# Editing a nanobody against an HPF/RaiA family protein

The starting design was a nanobody (VHH) that sat across the strands of an HPF/RaiA family ribosome-associated protein, with CDR1 reaching a neighbouring helix.

Target sequence: MKLKLTVKNKIINASEKMSLLKLIKSQLAKHALNIRKVEIQINDLSNERHGTLQQCKINILLPGLPSINVNTKGRSMLQAIKRALKSLQHILVNKYQSSQPSS

Starting design: QVQLVESGGGSVQAGGSLRLSCVASGDTSIIAAMGWFRQAPGKEREGVAALNTFNDNTYYADSVKGRFTVSLDNAKNTVYLQMNSLKPEDTALYYCAALSYSRTRLLAPENYNYWGQGTQVTVSA

Computed backbone of the complex, before any changes:
Amino acid sequence: MKLKLTVKNKIINASEKMSLLKLIKSQLAKHALNIRKVEIQINDLSNERHGTLQQCKINILLPGLPSINVNTKGRSMLQAIKRALKSLQHILVNKYQSSQPSS
Amino acid sequence: QVQLVESGGGSVQAGGSLRLSCVASGDTSIIAAMGWFRQAPGKEREGVAALNTFNDNTYYADSVKGRFTVSLDNAKNTVYLQMNSLKPEDTALYYCAALSYSRTRLLAPENYNYWGQGTQVTVSA
């Protein structure tokens, strides 16, 4: 399982980046054999009109299956990331516990 | 579950402009792509423009390239279709659609899971 983290419209130092990657890796470790790559984008959408807003987009590459994409928001990077990981956990559990839909 | 509501349709003379909006609600975190599709009477539904929500890459039908622009407001979960230099051939019912998994053919209507009710665009000569 390979991780790639990109941060947009905001600067974080290398220590913060590694801490976030460590969190994401630990939360996805249960599914690591089924995941080839995790692409994460964190985007600062904050402005004067709506205040603090952080966005987390995660794309999961699954060998032989369609990729999974989630897009969440929060008042902090950590909150947005945790919401994204929760959404991913729900999707991954459903994908591996139920039959695939017929087209 | 995702709900999609289109707005901004109407009547305009050829050469005019319209902007369509599509607000996504419900479980919007699972949306991987959003697109605009259209169907004229007696014709099959066709892809017009689409956007990958992860990387913001855009895709257009050849018939609309240079005239139409798709964009996403991430804060409002709203996708737009700016339609310029409208022609009578653009007259159709326009649908917003969303796709919950990444795919390579984003202008193919058969790949989309969620659909709006549509908004009518009429372009008179």
């Amino acid at each position: 399982m390979k991780l790639k983290l990109t941060v947009k419209n905001k600067i974080i130092n290398a220590s913060e980046k590694m801490s976030l990657l460590k969190l994401i890796k630990s939360q996805l470790a249960k599914h690591a054999l089924n995941i080839r790559k995790v692409e994460i984008q964190i985007n600062d959408l904050s402005n004067e009109r709506h205040g603090t807003l952080q966005q987390c987009k995660i794309n999961i590459l699954l060998p032989g299956l369609p990729s999974i994409n989630v897009n969440t928001k929060g008042r902090s990077m950590l909150q947005a990331i945790k919401r994204a990981l929760k959404s991913l956990q729900h999707i991954l559990v459903n994908k591996y516990q139920s039959s695939q839909p017929s087209s | 579950q995702v709900q999609l509501v289109e707005s901004g349709g109407g009547s305009v003379q050829a050469g005019g402009s319209l902007r369509l909006s599509c607000v996504a609600s419900g479980d919007t975190s699972i949306i991987a792509a959003m697109g605009w599709f259209r169907q004229a009477p007696g014709k099959e539904r066709e892809g017009v423009a689409a956007l990958n929500t992860f990387n913001d890459n855009t895709y257009y039908a050849d018939s609309v390239k240079g005239r139409f622009t798709v964009s996403l407001d991430n804060a409002k979960n709203t996708v737009y279709l700016q339609m310029n230099s409208l022609k009578p051939e653009d007259t159709a019912l326009y649908y917003c659609a969303a796709l919950s998994y990444s795919r390579t053919r984003l202008l193919a209507p058969e790949n989309y899971n969620y659909w709006g009710q549509g908004t009518q665009v009429t372009v008179s000569a």

Numbering is sequential along each chain and follows no antibody scheme. All structures were predicted, and every outcome came from comparing computed interfaces, with nothing measured.

In CDR1, Ser29 paired backbone to backbone with target Asn71 and hydrogen-bonded to target Ser87, while Ala32 rested on target Asn69. In CDR2, Phe54 lay across target Glu39, Gln41, Lys57, Ile58 and Asn59, with a backbone hydrogen bond to Gln41. The target's Lys57 also took a backbone hydrogen bond from binder Thr53 and a salt bridge from binder Asp56. Framework Asn74 and Asn77 bonded to target Lys73, the former also to target Gln55. In CDR3, Tyr101 leaned on target Pro66 and Ile68, and Ser102 paired with the backbone of target Ser67.

## S29Y+F54Y

The S29Y+F54Y variant was predicted to bind far more weakly than the starting design. Binder Ser29 had bridged a strand and the helix, and Phe54 had covered a patch of sheet, but the variant could not be placed reliably. A bulky ring at 29 or an added hydroxyl at 54 may have crowded the interface; the two effects could not be separated.

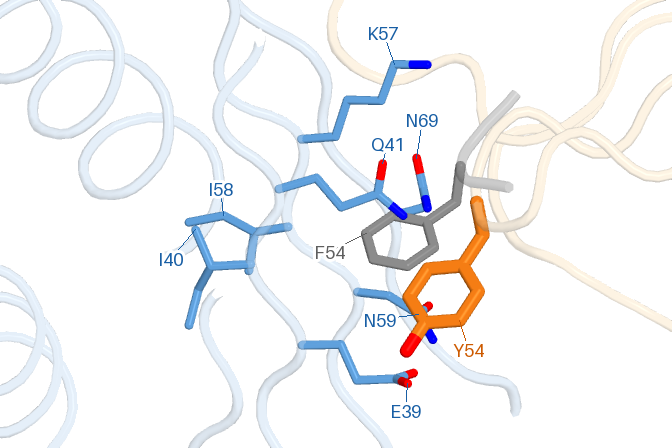
F54Y laid onto the earlier pose near target Glu39, Gln41, Lys57 and Asn59, with the old side chain gray, the new one orange and target residues blue. In every panel, a dashed line is a polar contact in that particular model; some don't hold up in repeat predictions, and the text doesn't count them.

## I30M+Y101W

The edits I30M+Y101W left predicted binding about the same. Binder Ile30 had only grazed target Asn69, Ser87 and Ile91, whereas the longer Met30 packed against Ile91. Binder Trp101 traded the tyrosine's packing for glancing contacts with target Ser67, Ile68, Ile91 and Lys95. A gain may have offset a loss, or neither mattered much. The starting design was retained.

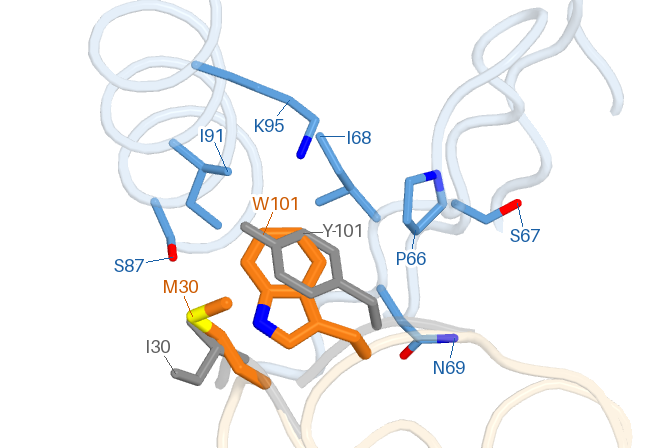
I30M+Y101W with target residues including Pro66, Ile68, Ile91 and Lys95.

## A32H+D56G

With A32H+D56G in place, the binder was expected to bind worse than the starting design. No dependable pose emerged. Glycine removed the carboxylate that had paired with target Lys57, and histidine put a ring where a methyl group had met target Asn69. Either could have contributed, and both were dropped.

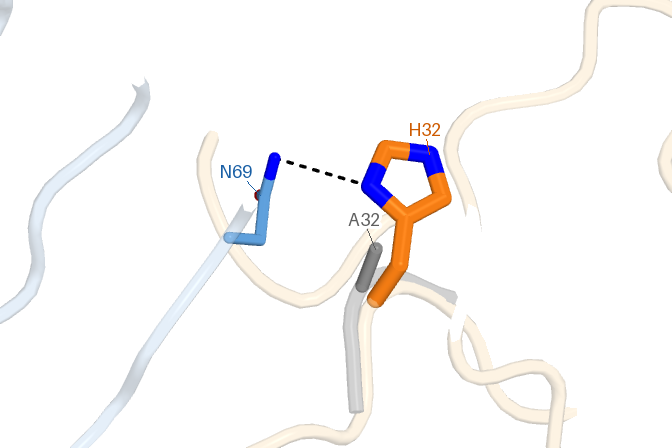
A32H beside target Asn69.

## D56E+L99A

The D56E+L99A variant was predicted to bind more strongly than the starting design and became the best design so far. Binder Glu56 kept the salt bridge to target Lys57, perhaps reaching it more comfortably with its extra methylene. Binder position 99, in CDR3, had no persistent target contact as leucine or alanine, so any effect there was probably indirect. The contacts did not reveal which edit helped.

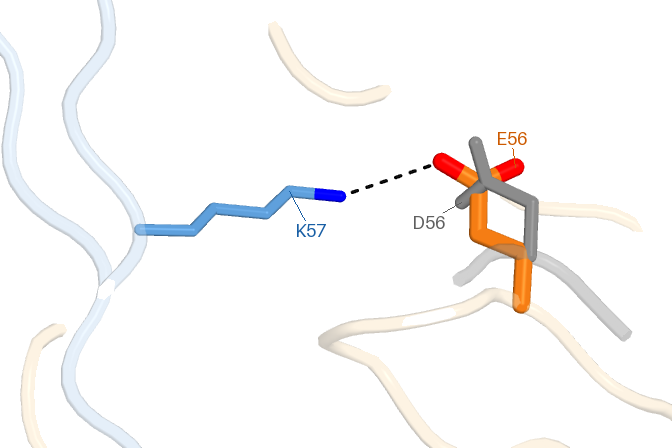
D56E beside target Lys57.

## N55S+Y101F

Making N55S+Y101F brought no real change in computed binding. Binder Asn55 had brushed target Gln41, and Ser55 found no steady partner. Binder Tyr101 had packed against target Pro66, while Phe101 only skimmed Pro66 and Ser67. Framework Ala75 also lost its packing on target His50. These contacts appeared to count for little, and the edits were not kept.

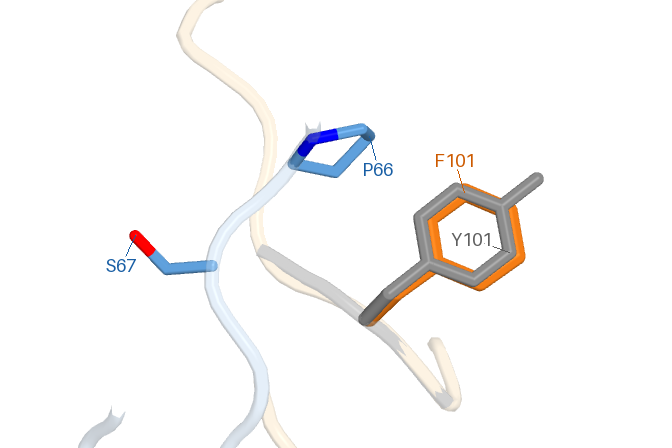
Y101F near target Pro66 and Ser67.

## E56L

With E56L alone, modelled binding fell far below that of the best design so far. Leucine has roughly the bulk of glutamate but no charge to pair with target Lys57, and the binder no longer took a well-defined position. This isolated edit suggested that the salt bridge was an important anchor. Glu56 stayed.

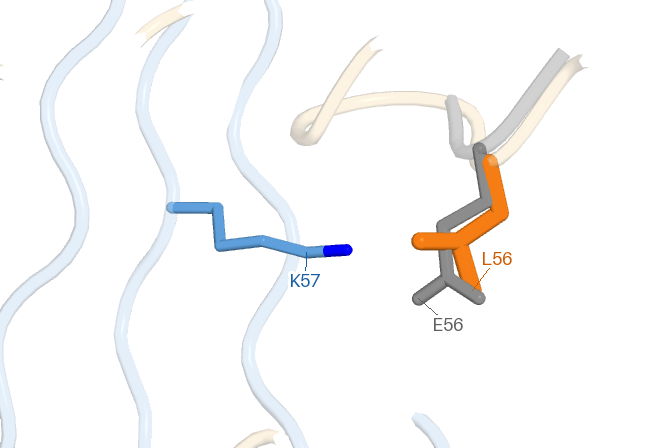
E56L next to target Lys57.

## F54L+S102N

The F54L+S102N variant was expected to bind far more weakly than the best design so far. Its placement was too uncertain to read new contacts. Leucine lacks the flat face that binder Phe54 had spread over the target's strands. Binder Ser102 had bonded to target Ser67 through its backbone, which asparagine could in principle still do, so the lost ring was the likelier cause, though unproven.

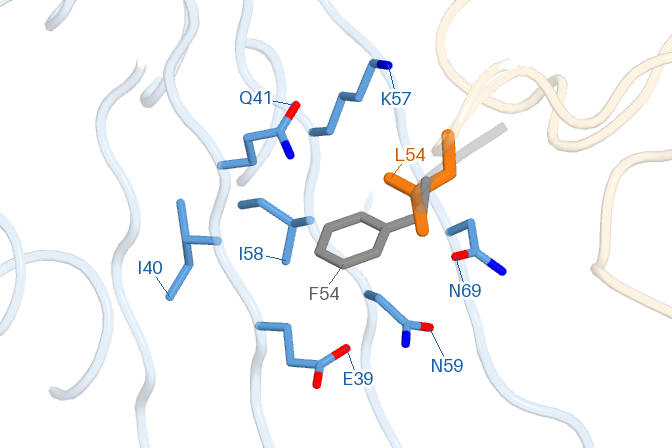
F54L among target residues including Glu39, Gln41, Lys57 and Asn59.

## N55H+S102A

After the edits N55H+S102A, predicted binding was on par with the best design so far. Binder His55 exchanged a faint contact with target Gln41 for faint ones with Glu39 and Asn59, and framework Ala75 came away from target His50. Binder Ala102 preserved the backbone bond to target Ser67, suggesting that the serine hydroxyl was dispensable. Neither edit was carried forward.

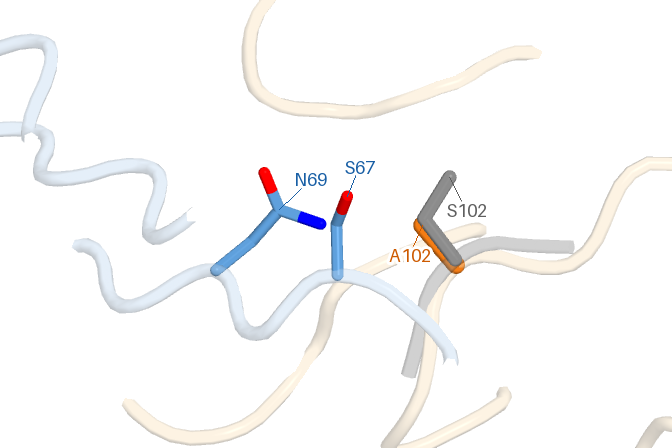
S102A with target Ser67 and Asn69.

## T53I

With T53I in place, the binder was predicted to bind better, making this the best design so far. Binder Ile53 retained the backbone hydrogen bond to target Lys57 and added packing against target Asn71. Isoleucine branches like threonine but carries an ethyl group in place of the hydroxyl, which probably let it cover more of the sheet without disturbing the loop.

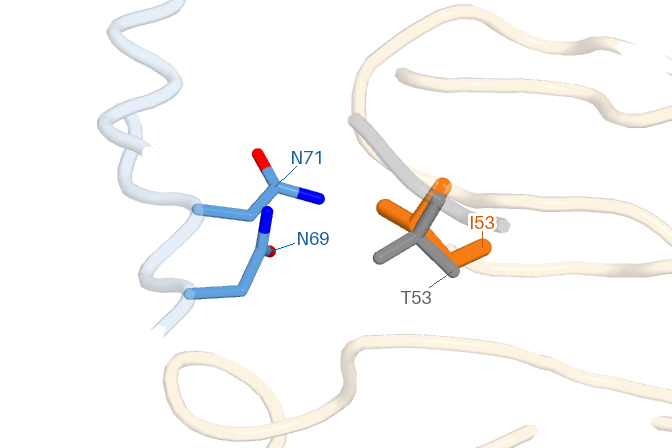
T53I near target Asn69 and Asn71.

## A32K+R103Y

The A32K+R103Y variant showed far weaker computed binding than the best design so far. Binder Ala32 had fitted against target Asn69, while Arg103 had scarcely reached target Pro66; afterwards, no trustworthy arrangement was found. A long, charged lysine may not have fitted the alanine's space, although a cost from the new tyrosine could not be excluded.

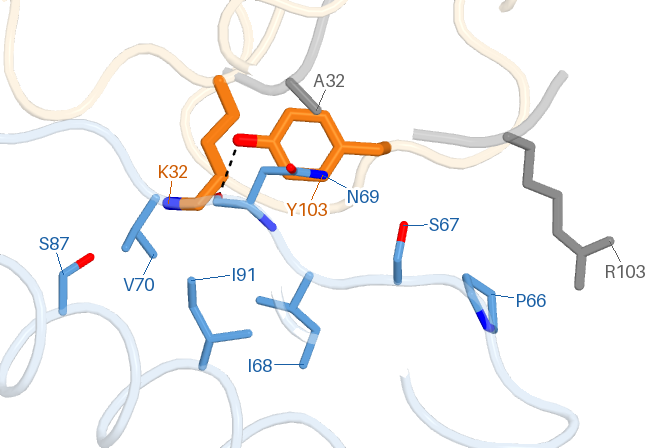
A32K+R103Y with target Pro66 through Val70, Ser87 and Ile91.

## F54R+Y101F

Introducing F54R+Y101F caused a large decline in predicted binding. The pose became unreliable. Binder Tyr101 had only light contact with target Pro66 and Ser67, and Y101F had already appeared in a neutral variant, so suspicion fell on position 54. Arginine there replaced a broadly packed ring with a flexible, positive side chain near the target's positive Lys57.

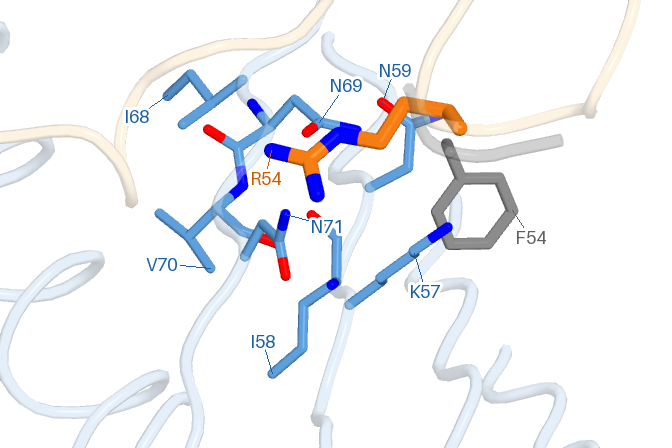
F54R laid onto the earlier pose, with target Lys57 through Asn59 and Ile68 through Asn71.

## S29P+I31L

With S29P+I31L, the binder was expected to bind far worse than the best design so far. It found no convincing pose. Proline lacks both a backbone amide hydrogen and a hydroxyl, so it may have disrupted the bonds from binder Ser29 to target Asn71 and Ser87. Binder Ile31 had only grazed target Asn69, but leucine could have reshaped CDR1.

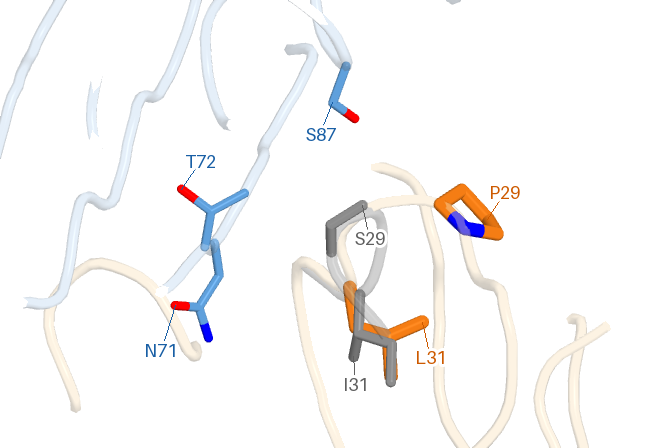
S29P+I31L laid onto the earlier pose near target Asn71, Thr72 and Ser87.

## I31L+N55I

The I31L+N55I variant was predicted to bind far more weakly than the best design so far. Binder Ile31 and Asn55 had made only marginal contacts, with target Asn69 and Gln41 respectively, yet the variant had no clear docking position. The contacts did not explain this. Altered loop shape was possible, since asparagine, serine and histidine all suit tight turns better than isoleucine, but I31L remained equally suspect.

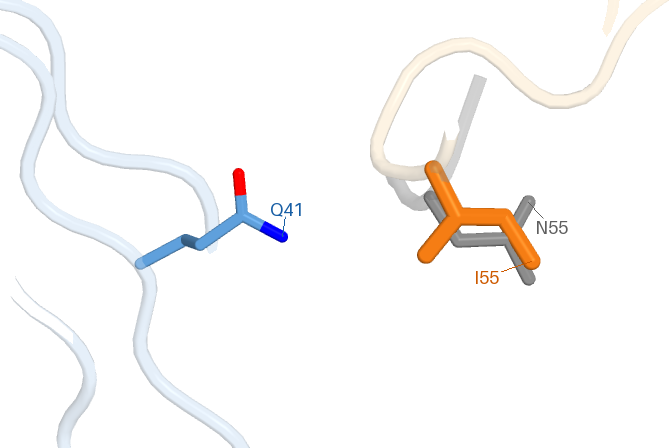
N55I laid onto the earlier pose beside target Gln41.

## E56R+S102G

The edits E56R+S102G produced a steep drop in modelled binding. Arginine reversed the charge facing target Lys57, and the binder's placement became uncertain, as it had with E56L. Binder Ser102 had by then only skimmed target Asn59 and Ser67. Glycine might have loosened CDR3, but losing the salt bridge was the simpler explanation.

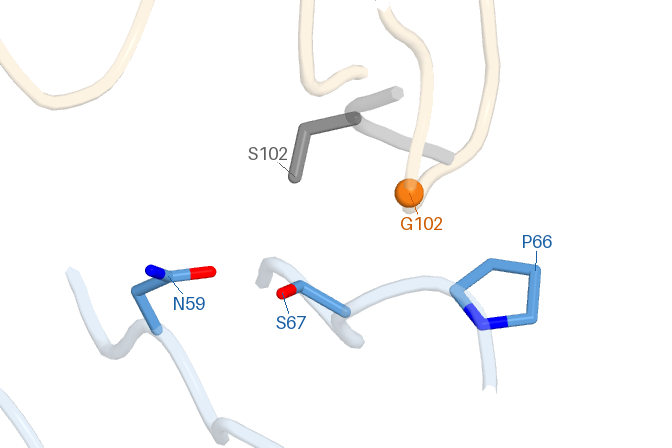
S102G laid onto the earlier pose near target Asn59, Pro66 and Ser67.

## S29Q+I30Y

With S29Q+I30Y in place, predicted binding improved, and the variant became the best design so far. Binder Gln29 kept the backbone pairing with target Asn71 but gave up the hydrogen bond to Ser87. Where binder Ile30 had hardly reached the target, Tyr30 packed against target Val70, Ser87 and Ile91. The ring plausibly filled space between strand and helix, though neither edit was tested alone.

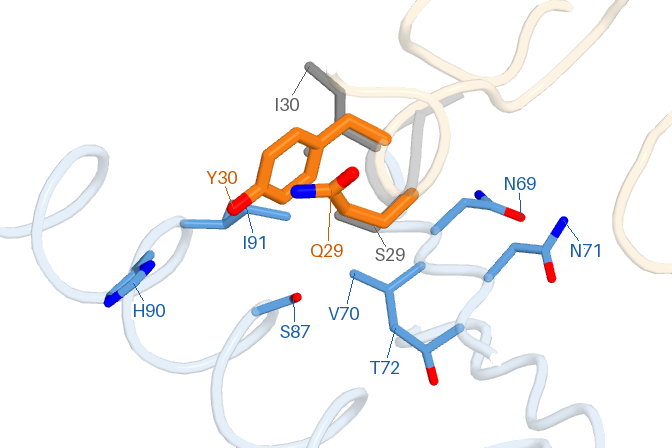
S29Q+I30Y with target residues including Val70, Asn71, Ser87 and Ile91.

## A32V+S102L

The A32V+S102L variant was expected to bind more weakly than the best design so far and was not kept. Binder Val32 still rested on target Asn69, position 102 had no lasting contact before or after, and binder Tyr101 regained packing on target Pro66. These contacts did not account for the decline, though branched valine may have fitted less easily than alanine.

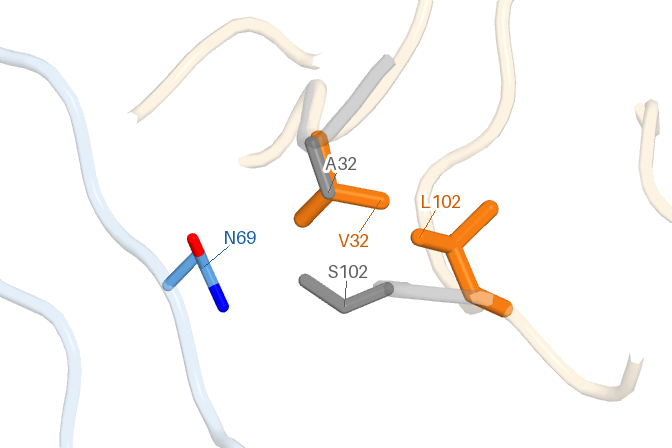
A32V+S102L with target Asn69.

## The final design: S29Q+I30Y+T53I+D56E+L99A

The best design overall carried these five edits. Its predicted binding was far better than that of the starting design, and its interface was modelled with confidence.

Final design: QVQLVESGGGSVQAGGSLRLSCVASGDTQYIAAMGWFRQAPGKEREGVAALNIFNENTYYADSVKGRFTVSLDNAKNTVYLQMNSLKPEDTALYYCAAASYSRTRLLAPENYNYWGQGTQVTVSA

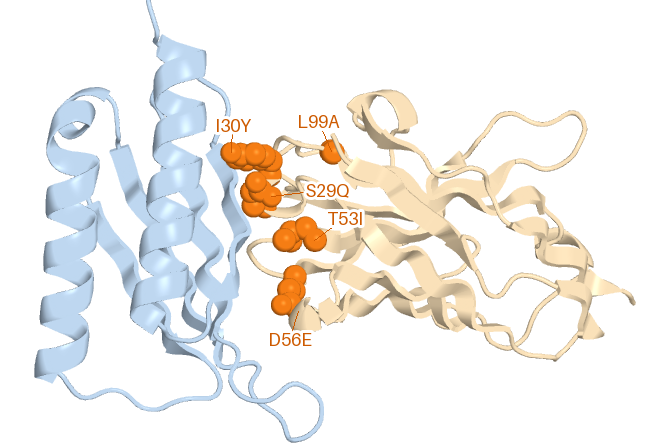
The final complex, with the target pale blue, the binder pale orange and side chains that differ from the start as orange spheres.

## What this target wants from a binder

The predictions favored a CDR2 built around target Lys57: an acidic residue at binder position 56 for the salt bridge, phenylalanine at 54 to cover the strands, and isoleucine at 53 to reach target Asn71. In CDR1, they favored a residue at 29 that preserved backbone pairing with Asn71, tyrosine at 30 against target Val70 and the helix, and a small alanine at 32. Framework Asn74 and Asn77 supplied hydrogen bonds around target Gln55, Lys57 and Lys73 but were never varied. CDR3 made no firm contact in the final model.

The clearest thing to avoid was losing the negative charge at binder position 56. With less certainty, because the edits came in pairs, the predictions also disfavored replacing Phe54, enlarging Ala32, and placing proline or tyrosine at 29, leucine at 31 or isoleucine at 55.